Target, an NfeD-like C-terminal domain-containing protein: MVDLESSVKQKGKYVTQIIHFVGGEKRTFNGVLTESIKQGQFTKFECKNGAMIMINDKNVLCIEIFKENK
Starting binder, an antibody Fv with its heavy chain (VH) and light chain (VL): VH: EVQLVESGGGVVQPGGSLRLSCAASGFTLSDYNMHWVRQAPGKGLEWVSVIRWSGGSTYYADSVKGRFSISRDDSKNSLYLQMNSLRTEDTALYYCAKQILYIFVGPYPTLTDESVWGQGTTVTVSS VL: QSVLTQPPSASGTPGQRVTISCSGSSSNSDDDIVNWYQQLPGTAPKLLIYSNSYRPSGVPDRFSGSKSGTSASLAISGLQSEDEADYYCAAYDSNAALVFGGGTKLTVL

Predicted complex (target, then binder):
Amino acid sequence: MVDLESSVKQKGKYVTQIIHFVGGEKRTFNGVLTESIKQGQFTKFECKNGAMIMINDKNVLCIEIFKENK
Amino acid sequence: EVQLVESGGGVVQPGGSLRLSCAASGFTLSDYNMHWVRQAPGKGLEWVSVIRWSGGSTYYADSVKGRFSISRDDSKNSLYLQMNSLRTEDTALYYCAKQILYIFVGPYPTLTDESVWGQGTTVTVSS
Amino acid sequence: QSVLTQPPSASGTPGQRVTISCSGSSSNSDDDIVNWYQQLPGTAPKLLIYSNSYRPSGVPDRFSGSKSGTSASLAISGLQSEDEADYYCAAYDSNAALVFGGGTKLTVL
């Protein structure tokens, strides 16, 4: 299985994460610092706008990750 | 109860060294970016240093770079600031501070985790 | 290091609305998040506004924050004598450095 944290770092310093929740809603996080991403009981990361984010994975269906073009 | 308590301040000659400590309780310190912030008498707040929760990367204000070293000991849930080659302009009240965290339990954000600062420890650098 | 510029002082009378500005330097981006801290005399700073406009639990709704581009503003409506304090805007950069404004001393007349 591909190590997600290593795979994300290969996309560059920043990525965009789109988090899909149970019930069909989603949230887009731009400027996610790849070196800050940590997975476990929670998904944690920092954004270049200064935000520290923690996602409780219990309601997460999936996470899409894209290279940032900027 | 979430709490930060600084210690290790004192009076020191220019060129001297001090090590500040910050004991955290009520939360796991390594889950947050942790900061040192100082305030000279009668002056504003000045950021000094951060240690990141992820990977432990450290960054410093230009005014202290090369002289100060931030660290943490996860087993003691404590933050440290090693201050070397102290100058009179380093005289200040030194705070440690926990960075706020935005928590998403579902698709909607909850209010941020509470911001916590200690009460500070005084460092005086004088001849 | 980024620079955040605040007026050094502001004043108002009880019941008035006062605003305190915070502007970024050319090195700050429009996407920066601004937090506000209140510092009462002899105390540690207290988080007043986070993420430009949100209030932590326990902060009265007469405190409000806003941001447009590189300019942020703290507004205090219904000014009270206990609001006399120093106010700092702050922003994190991509290295998590916490940049403070110079502070604004608010006097209630």

Residues were numbered sequentially along each chain. The site lay mainly on the target's strands. Met52, Ile53, Met54 and Ile55 formed a largely nonpolar stretch, with Phe21 and Phe29 also within reach. Charged residues surrounded it: Glu25, Arg27, Lys44 and Glu46 on strands, Lys38 and Lys48 in loops, and Glu35 in a helix. In the starting design, CDR-H3 covered the nonpolar stretch, CDR-H1 and CDR-H2 reached Lys44 and Glu46, and VL touched the loop around Lys48 and Asn49. All structures and binding effects described here were computed, not measured, and experiments might disagree with them.

## VH R52L

The mutation replaced VH Arg52 in CDR-H2, which formed a salt bridge with target Glu46. With R52L in place, the working design was predicted to remain the better binder, by a plain margin, and it was kept. The model gave no reliable placement for Leu52. Leucine carries no charge, so the loss of the ionic partner for Glu46 probably mattered.

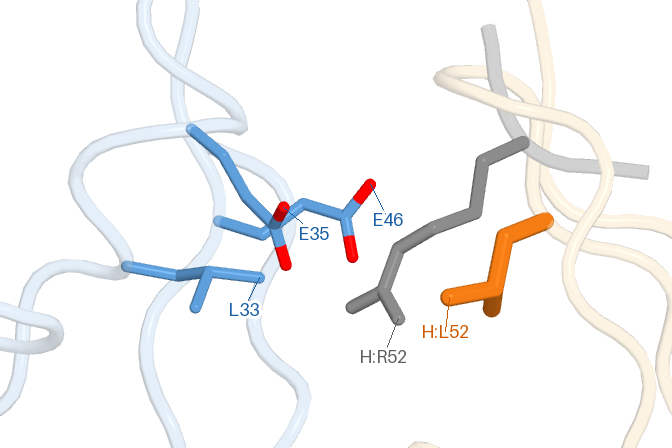
Close-up of VH R52L near target Leu33, Glu35 and Glu46, with the old side chain in gray, the new one in orange and target residues in blue. Dashes in these pictures mark polar contacts in a single prediction; the discussion ignores those that don't recur across predictions.

## VH P107D

VH Pro107, in CDR-H3, packed against target Phe21 and Glu25, and its backbone hydrogen-bonded to Arg27. P107D was predicted to be binding-neutral, and the working design stayed unchanged. Asp107 made only slight contact with Arg27, and the neighbouring VH Tyr108 lost its hydrogen bond to Glu25. The attraction between aspartate and arginine may have offset some of the lost contact.

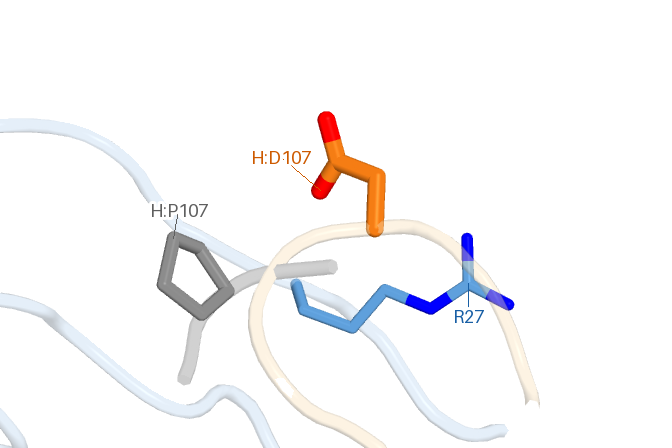
Close-up of VH P107D near target Arg27, with the old binder laid onto the new pose.

## VH R52Y with VH Y108H

This variant changed two VH residues. Arg52 held the salt bridge to target Glu46, while Tyr108, in CDR-H3, hydrogen-bonded to and packed on Glu25. Under the paired mutations, interaction with the target was predicted to be strongly disfavoured, and the working design was retained. Neither new residue could be placed with confidence. Tyrosine, like leucine, lacks the positive charge that faced Glu46, but the pair does not show how much each mutation contributed.

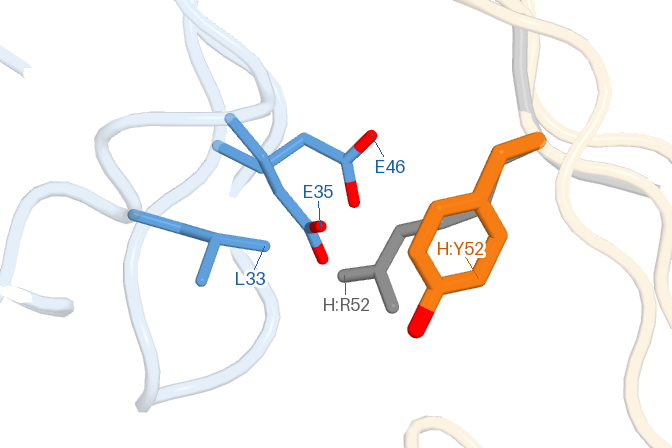
Close-up of VH R52Y near target Leu33, Glu35 and Glu46, with the variant laid onto the earlier design's pose.

## VH S54M with VH P109E

VH Ser54, in CDR-H2, packed on target Ser36, and its side chain hydrogen-bonded to the backbone of Glu35. VH Pro109, in CDR-H3, made only marginal contact with Arg27. Against the working design, S54M with P109E was expected to tie on binding, so neither mutation was adopted. Met54 still packed on Ser36 but no longer bonded to Glu35, as expected for a nonpolar side chain. Glu109 stayed at the margin of Arg27. The lost hydrogen bond may have been worth little, although P109E could have masked a cost.

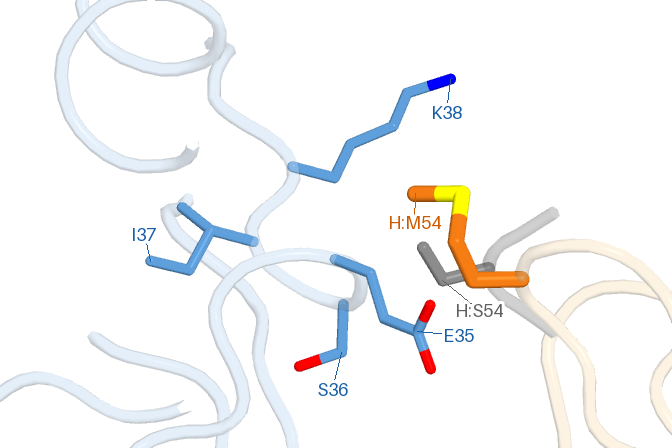
Close-up of VH S54M near target Glu35, Ser36, Ile37 and Lys38.

## VH L101T with VH Y108W

VH Leu101, in CDR-H3, packed on target Met52, Ile53 and Met54, and VH Tyr108 hydrogen-bonded to and packed on Glu25. For L101T with Y108W, the predicted effect was neutral for binding, and the working design did not change. Thr101 kept its packing on Met52 and Met54, Trp108 moved its contact to Arg27, and VH Tyr32 newly packed on Met54. These replacement contacts may have balanced those lost, but the separate effects remain unknown.

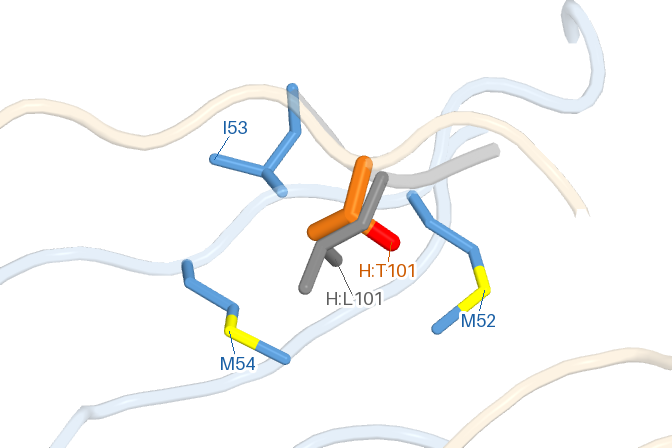
Close-up of VH L101T near target Met52, Ile53 and Met54.

## VH L101D

Here VH Leu101, with its packing on target Met52, Ile53 and Met54, was replaced alone. Had L101D been adopted, the working design would have been plainly the better binder by prediction, so the mutation was dropped. Asp101 had no dependable modelled position. A charged side chain is a poor match for a nonpolar patch, whereas the threonine tried earlier is uncharged and had kept part of the packing.

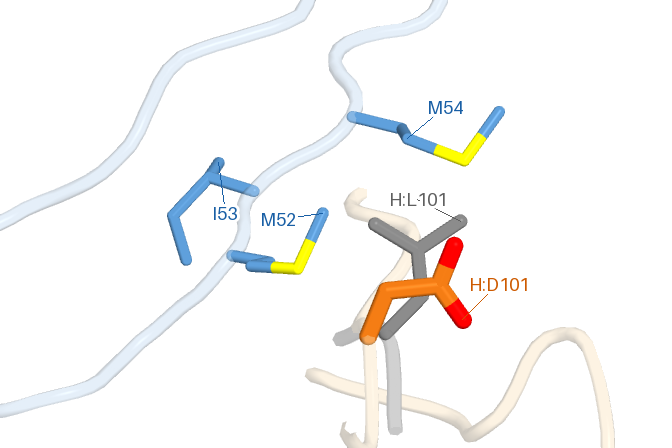
Close-up of VH L101D near target Met52, Ile53 and Met54.

## VH Y102E with VH T110I

VH Tyr102, in CDR-H3, packed on target Ala51 and Ile53, and its backbone hydrogen-bonded to the backbones of Met52 and Met54. VH Thr110, further along the loop, had no lasting target contact. Y102E with T110I was predicted to be a plain gain for binding, and both mutations were carried into the working design. Glu102 kept the backbone bonds and the packing on Ile53 but not the contact with Ala51, and Ile110 still lacked a steady contact. The hydrogen bonds from VH Ser54 to Glu35 and from VH Tyr108 to Glu25 also disappeared. The contacts therefore do not explain the gain, and the pair leaves its source open.

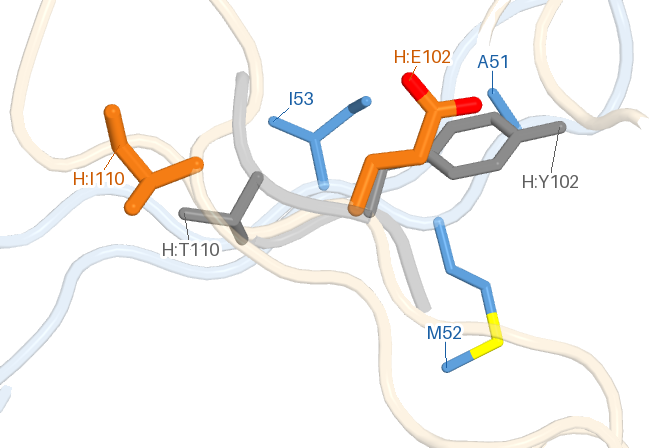
Close-up of VH Y102E and T110I near target Ala51, Met52 and Ile53.

## VH R52N with VL D31S

VH Arg52 still paired with target Glu46, and in VL the backbone of Asp31, in CDR-L1, hydrogen-bonded to Asn49. Under R52N with D31S, interaction with the target was predicted to be strongly disfavoured, and the working design was left as it was. No trustworthy pose emerged for either new residue. Asparagine is polar but uncharged, so it could not restore the salt bridge. The contribution of the VL mutation cannot be separated.

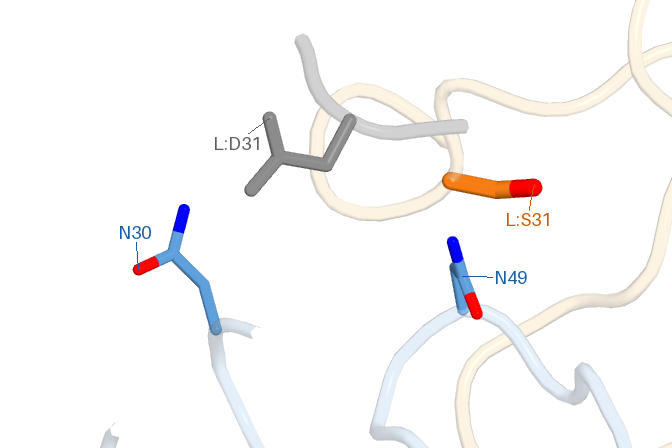
Close-up of VL D31S near target Asn30 and Asn49, with the variant laid onto the earlier design's pose.

## VH F104I with VH P107K

VH Phe104, in CDR-H3, packed on target Arg27, Phe29, Ile53 and Ile55, and its backbone bonded to those of Met54 and Asn56. VH Pro107 packed on Phe21 and Glu25 and bonded through its backbone to Arg27. Against the working design, F104I with P107K was predicted to lose plainly on binding, and it was not kept. Ile104 packed only on Arg27 and Ile55 and kept only the backbone bond to Met54, while the backbone of Lys107 bonded to Glu25 instead. VH Ser54 regained its bond to Glu35 and VH Ile103 packed on Met54, but VH Val105 lost its backbone bond to Asn59. The smaller, non-aromatic isoleucine probably covered less of the nonpolar surface.

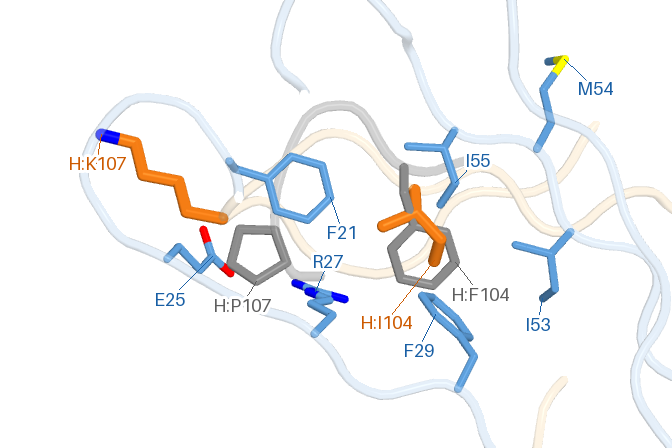
Close-up of VH F104I and P107K near target Phe21, Glu25, Arg27, Phe29, Ile53, Met54 and Ile55.

## VH N33I with VL D93G

VH Asn33, in CDR-H1, hydrogen-bonded to target Glu46 and packed on Met52. VL Asp93, in CDR-L3, lay at the fringe of Lys48, Asn49 and Gly50. For N33I with D93G, the predicted effect was plainly unfavourable for binding, and the working design stood. Ile33 packed on Glu46 and Met52 but made no hydrogen bond, Gly93 had no stable contact, and VH Ile103 gained packing on Met54. Isoleucine's side chain cannot hydrogen-bond to Glu46, a likely cost, though D93G may have contributed.

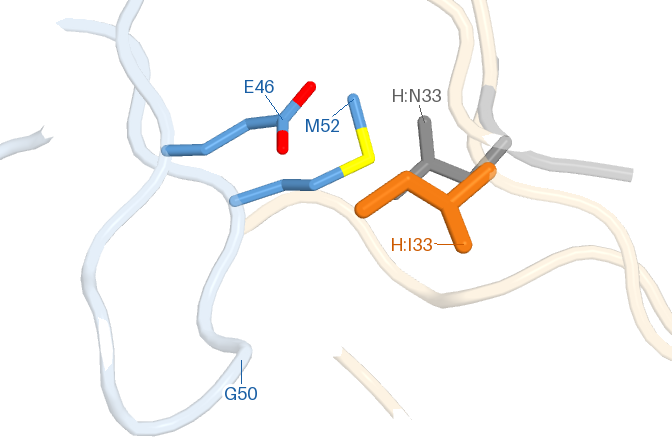
Close-up of VH N33I near target Glu46, Gly50 and Met52.

## VH E102Y with VL Y92F

The first mutation returned VH Glu102, which packed on target Ile53 and held backbone bonds to Met52 and Met54, to tyrosine. The second altered VL Tyr92, in CDR-L3, which packed on Gly50. With both made, the working design was predicted to be plainly the better binder, and it kept Glu102 and Tyr92. Tyr102 regained packing on Ala51, Phe92 still packed on Gly50, and VH Ser54 again bonded to Glu35. More contacts thus accompanied a poorer prediction, which the contacts leave unexplained.

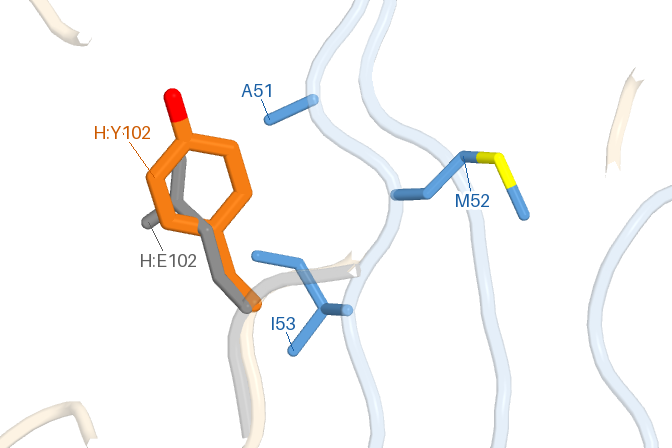
Close-up of VH E102Y near target Ala51, Met52 and Ile53.

## VH N33S with VH P107K

VH Asn33 provided the hydrogen bond to target Glu46 and packing on Met52, and VH Pro107 the contacts with Phe21, Glu25 and Arg27. N33S with P107K was predicted to be a large loss for binding, and the working design was unaltered. Neither residue was confidently positioned. Serine is polar but shorter than asparagine, so it may not have replaced Asn33's contacts, while Lys107 placed a positive charge near Arg27. Their shares cannot be divided.

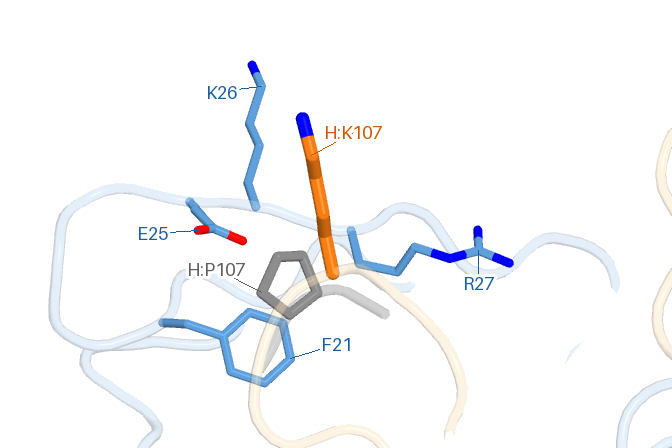
Close-up of VH P107K near target Phe21, Glu25, Lys26 and Arg27.

## VH Q99V with VL S94N

VH Gln99, in CDR-H3, hydrogen-bonded through its side chain to the backbone of target Gly50 and packed on Met52. VL Ser94, in CDR-L3, packed on Lys48 and shared a backbone-to-backbone bond with it. Under Q99V with S94N, interaction with the target was predicted to be strongly disfavoured, and both original residues were kept. The new residues had no settled modelled positions. Valine's side chain cannot form the hydrogen bond to Gly50, a plausible part of the loss.

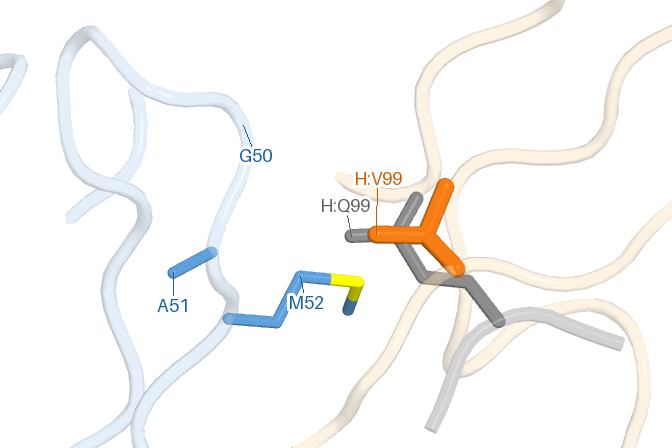
Close-up of VH Q99V near target Gly50, Ala51 and Met52.

## VH V105N

VH Val105, in CDR-H3, touched the target through a backbone hydrogen bond to Asn59. Against the working design, V105N was predicted to win on binding by a large margin, and it was carried forward. Asn105 kept the bond to Asn59 and added a hydrogen bond to Asn56. A polar side chain probably suited this polar loop better than valine.

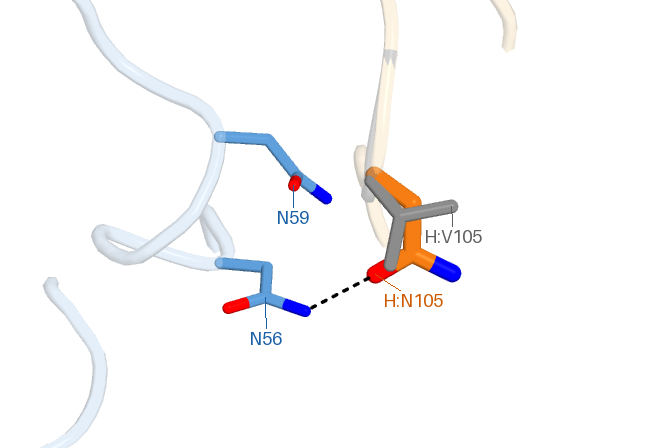
Close-up of VH V105N near target Asn56 and Asn59.

## VH E102V

VH Glu102 was replaced alone, from its packing on target Ile53 and backbone bonds to Met52 and Met54. For E102V, the predicted effect was plainly unfavourable for binding, and Glu102 remained in the working design. Val102 kept the backbone bonds but lost the packing on Ile53. New packing appeared elsewhere, from VH Leu101 on Lys44 and from VH Ile103 on Phe42 and Met54, without rescuing the prediction. Glutamate's charge may have been useful here, but no contact shows how.

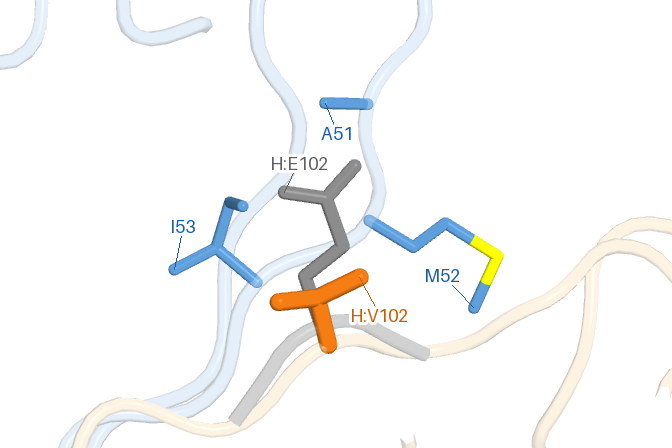
Close-up of VH E102V near target Ala51, Met52 and Ile53.

## VH N105I

VH Asn105 hydrogen-bonded to target Asn56, and its backbone bonded to Asn59. Had N105I been adopted, the working design would have been plainly the better binder by prediction, so Asn105 stayed. Ile105 kept the backbone bond but lost the one to Asn56, which a nonpolar side chain cannot make.

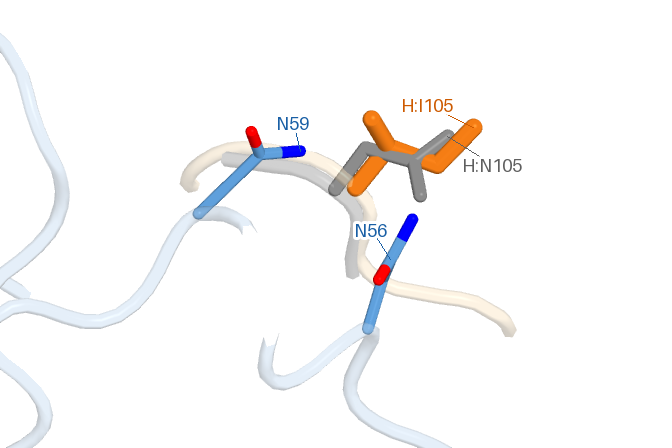
Close-up of VH N105I near target Asn56 and Asn59.

## The final design

The best design overall carried VH Y102E, T110I and V105N, and was predicted to bind far better than the starting design.

Final binder, VH and VL: VH: EVQLVESGGGVVQPGGSLRLSCAASGFTLSDYNMHWVRQAPGKGLEWVSVIRWSGGSTYYADSVKGRFSISRDDSKNSLYLQMNSLRTEDTALYYCAKQILEIFNGPYPILTDESVWGQGTTVTVSS VL: QSVLTQPPSASGTPGQRVTISCSGSSSNSDDDIVNWYQQLPGTAPKLLIYSNSYRPSGVPDRFSGSKSGTSASLAISGLQSEDEADYYCAAYDSNAALVFGGGTKLTVL

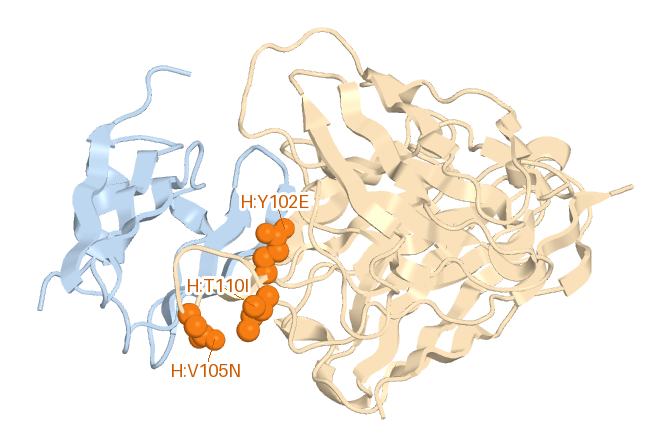
The whole final complex, with the target in pale blue, the binder in pale orange and the side chains that differ from the start as orange spheres.

## What this target favours

The predictions favoured a positive charge at VH 52, opposite target Glu46: leucine alone was worse, and tyrosine and asparagine fared badly in pairs. They also favoured asparagine at VH 33, which bonds to the same glutamate, though both replacements there came with other mutations.

CDR-H3 carried the centre of the interface. VH 101 called for an uncharged side chain able to pack on Met52 and Met54. Leucine served, threonine was tolerated alongside Y108W, and aspartate was to be avoided. A large aromatic at VH 104 and glutamine at VH 99 appeared valuable, but each was tested only in a pair. At VH 102, glutamate was preferred to valine in a direct test and to tyrosine in paired ones, for reasons the contacts do not reveal.

The clearest lesson came from VH 105, where asparagine, which reached Asn56, outperformed both valine and isoleucine. VH 107 accepted aspartate in place of proline, while lysine appeared only in losing pairs. The side-chain bond from VH Ser54 to Glu35 seemed dispensable, since it was absent from the final design. On VL, the contacts with Asn30, Lys48, Asn49 and Gly50 are best left intact, as no mutation there was tested alone.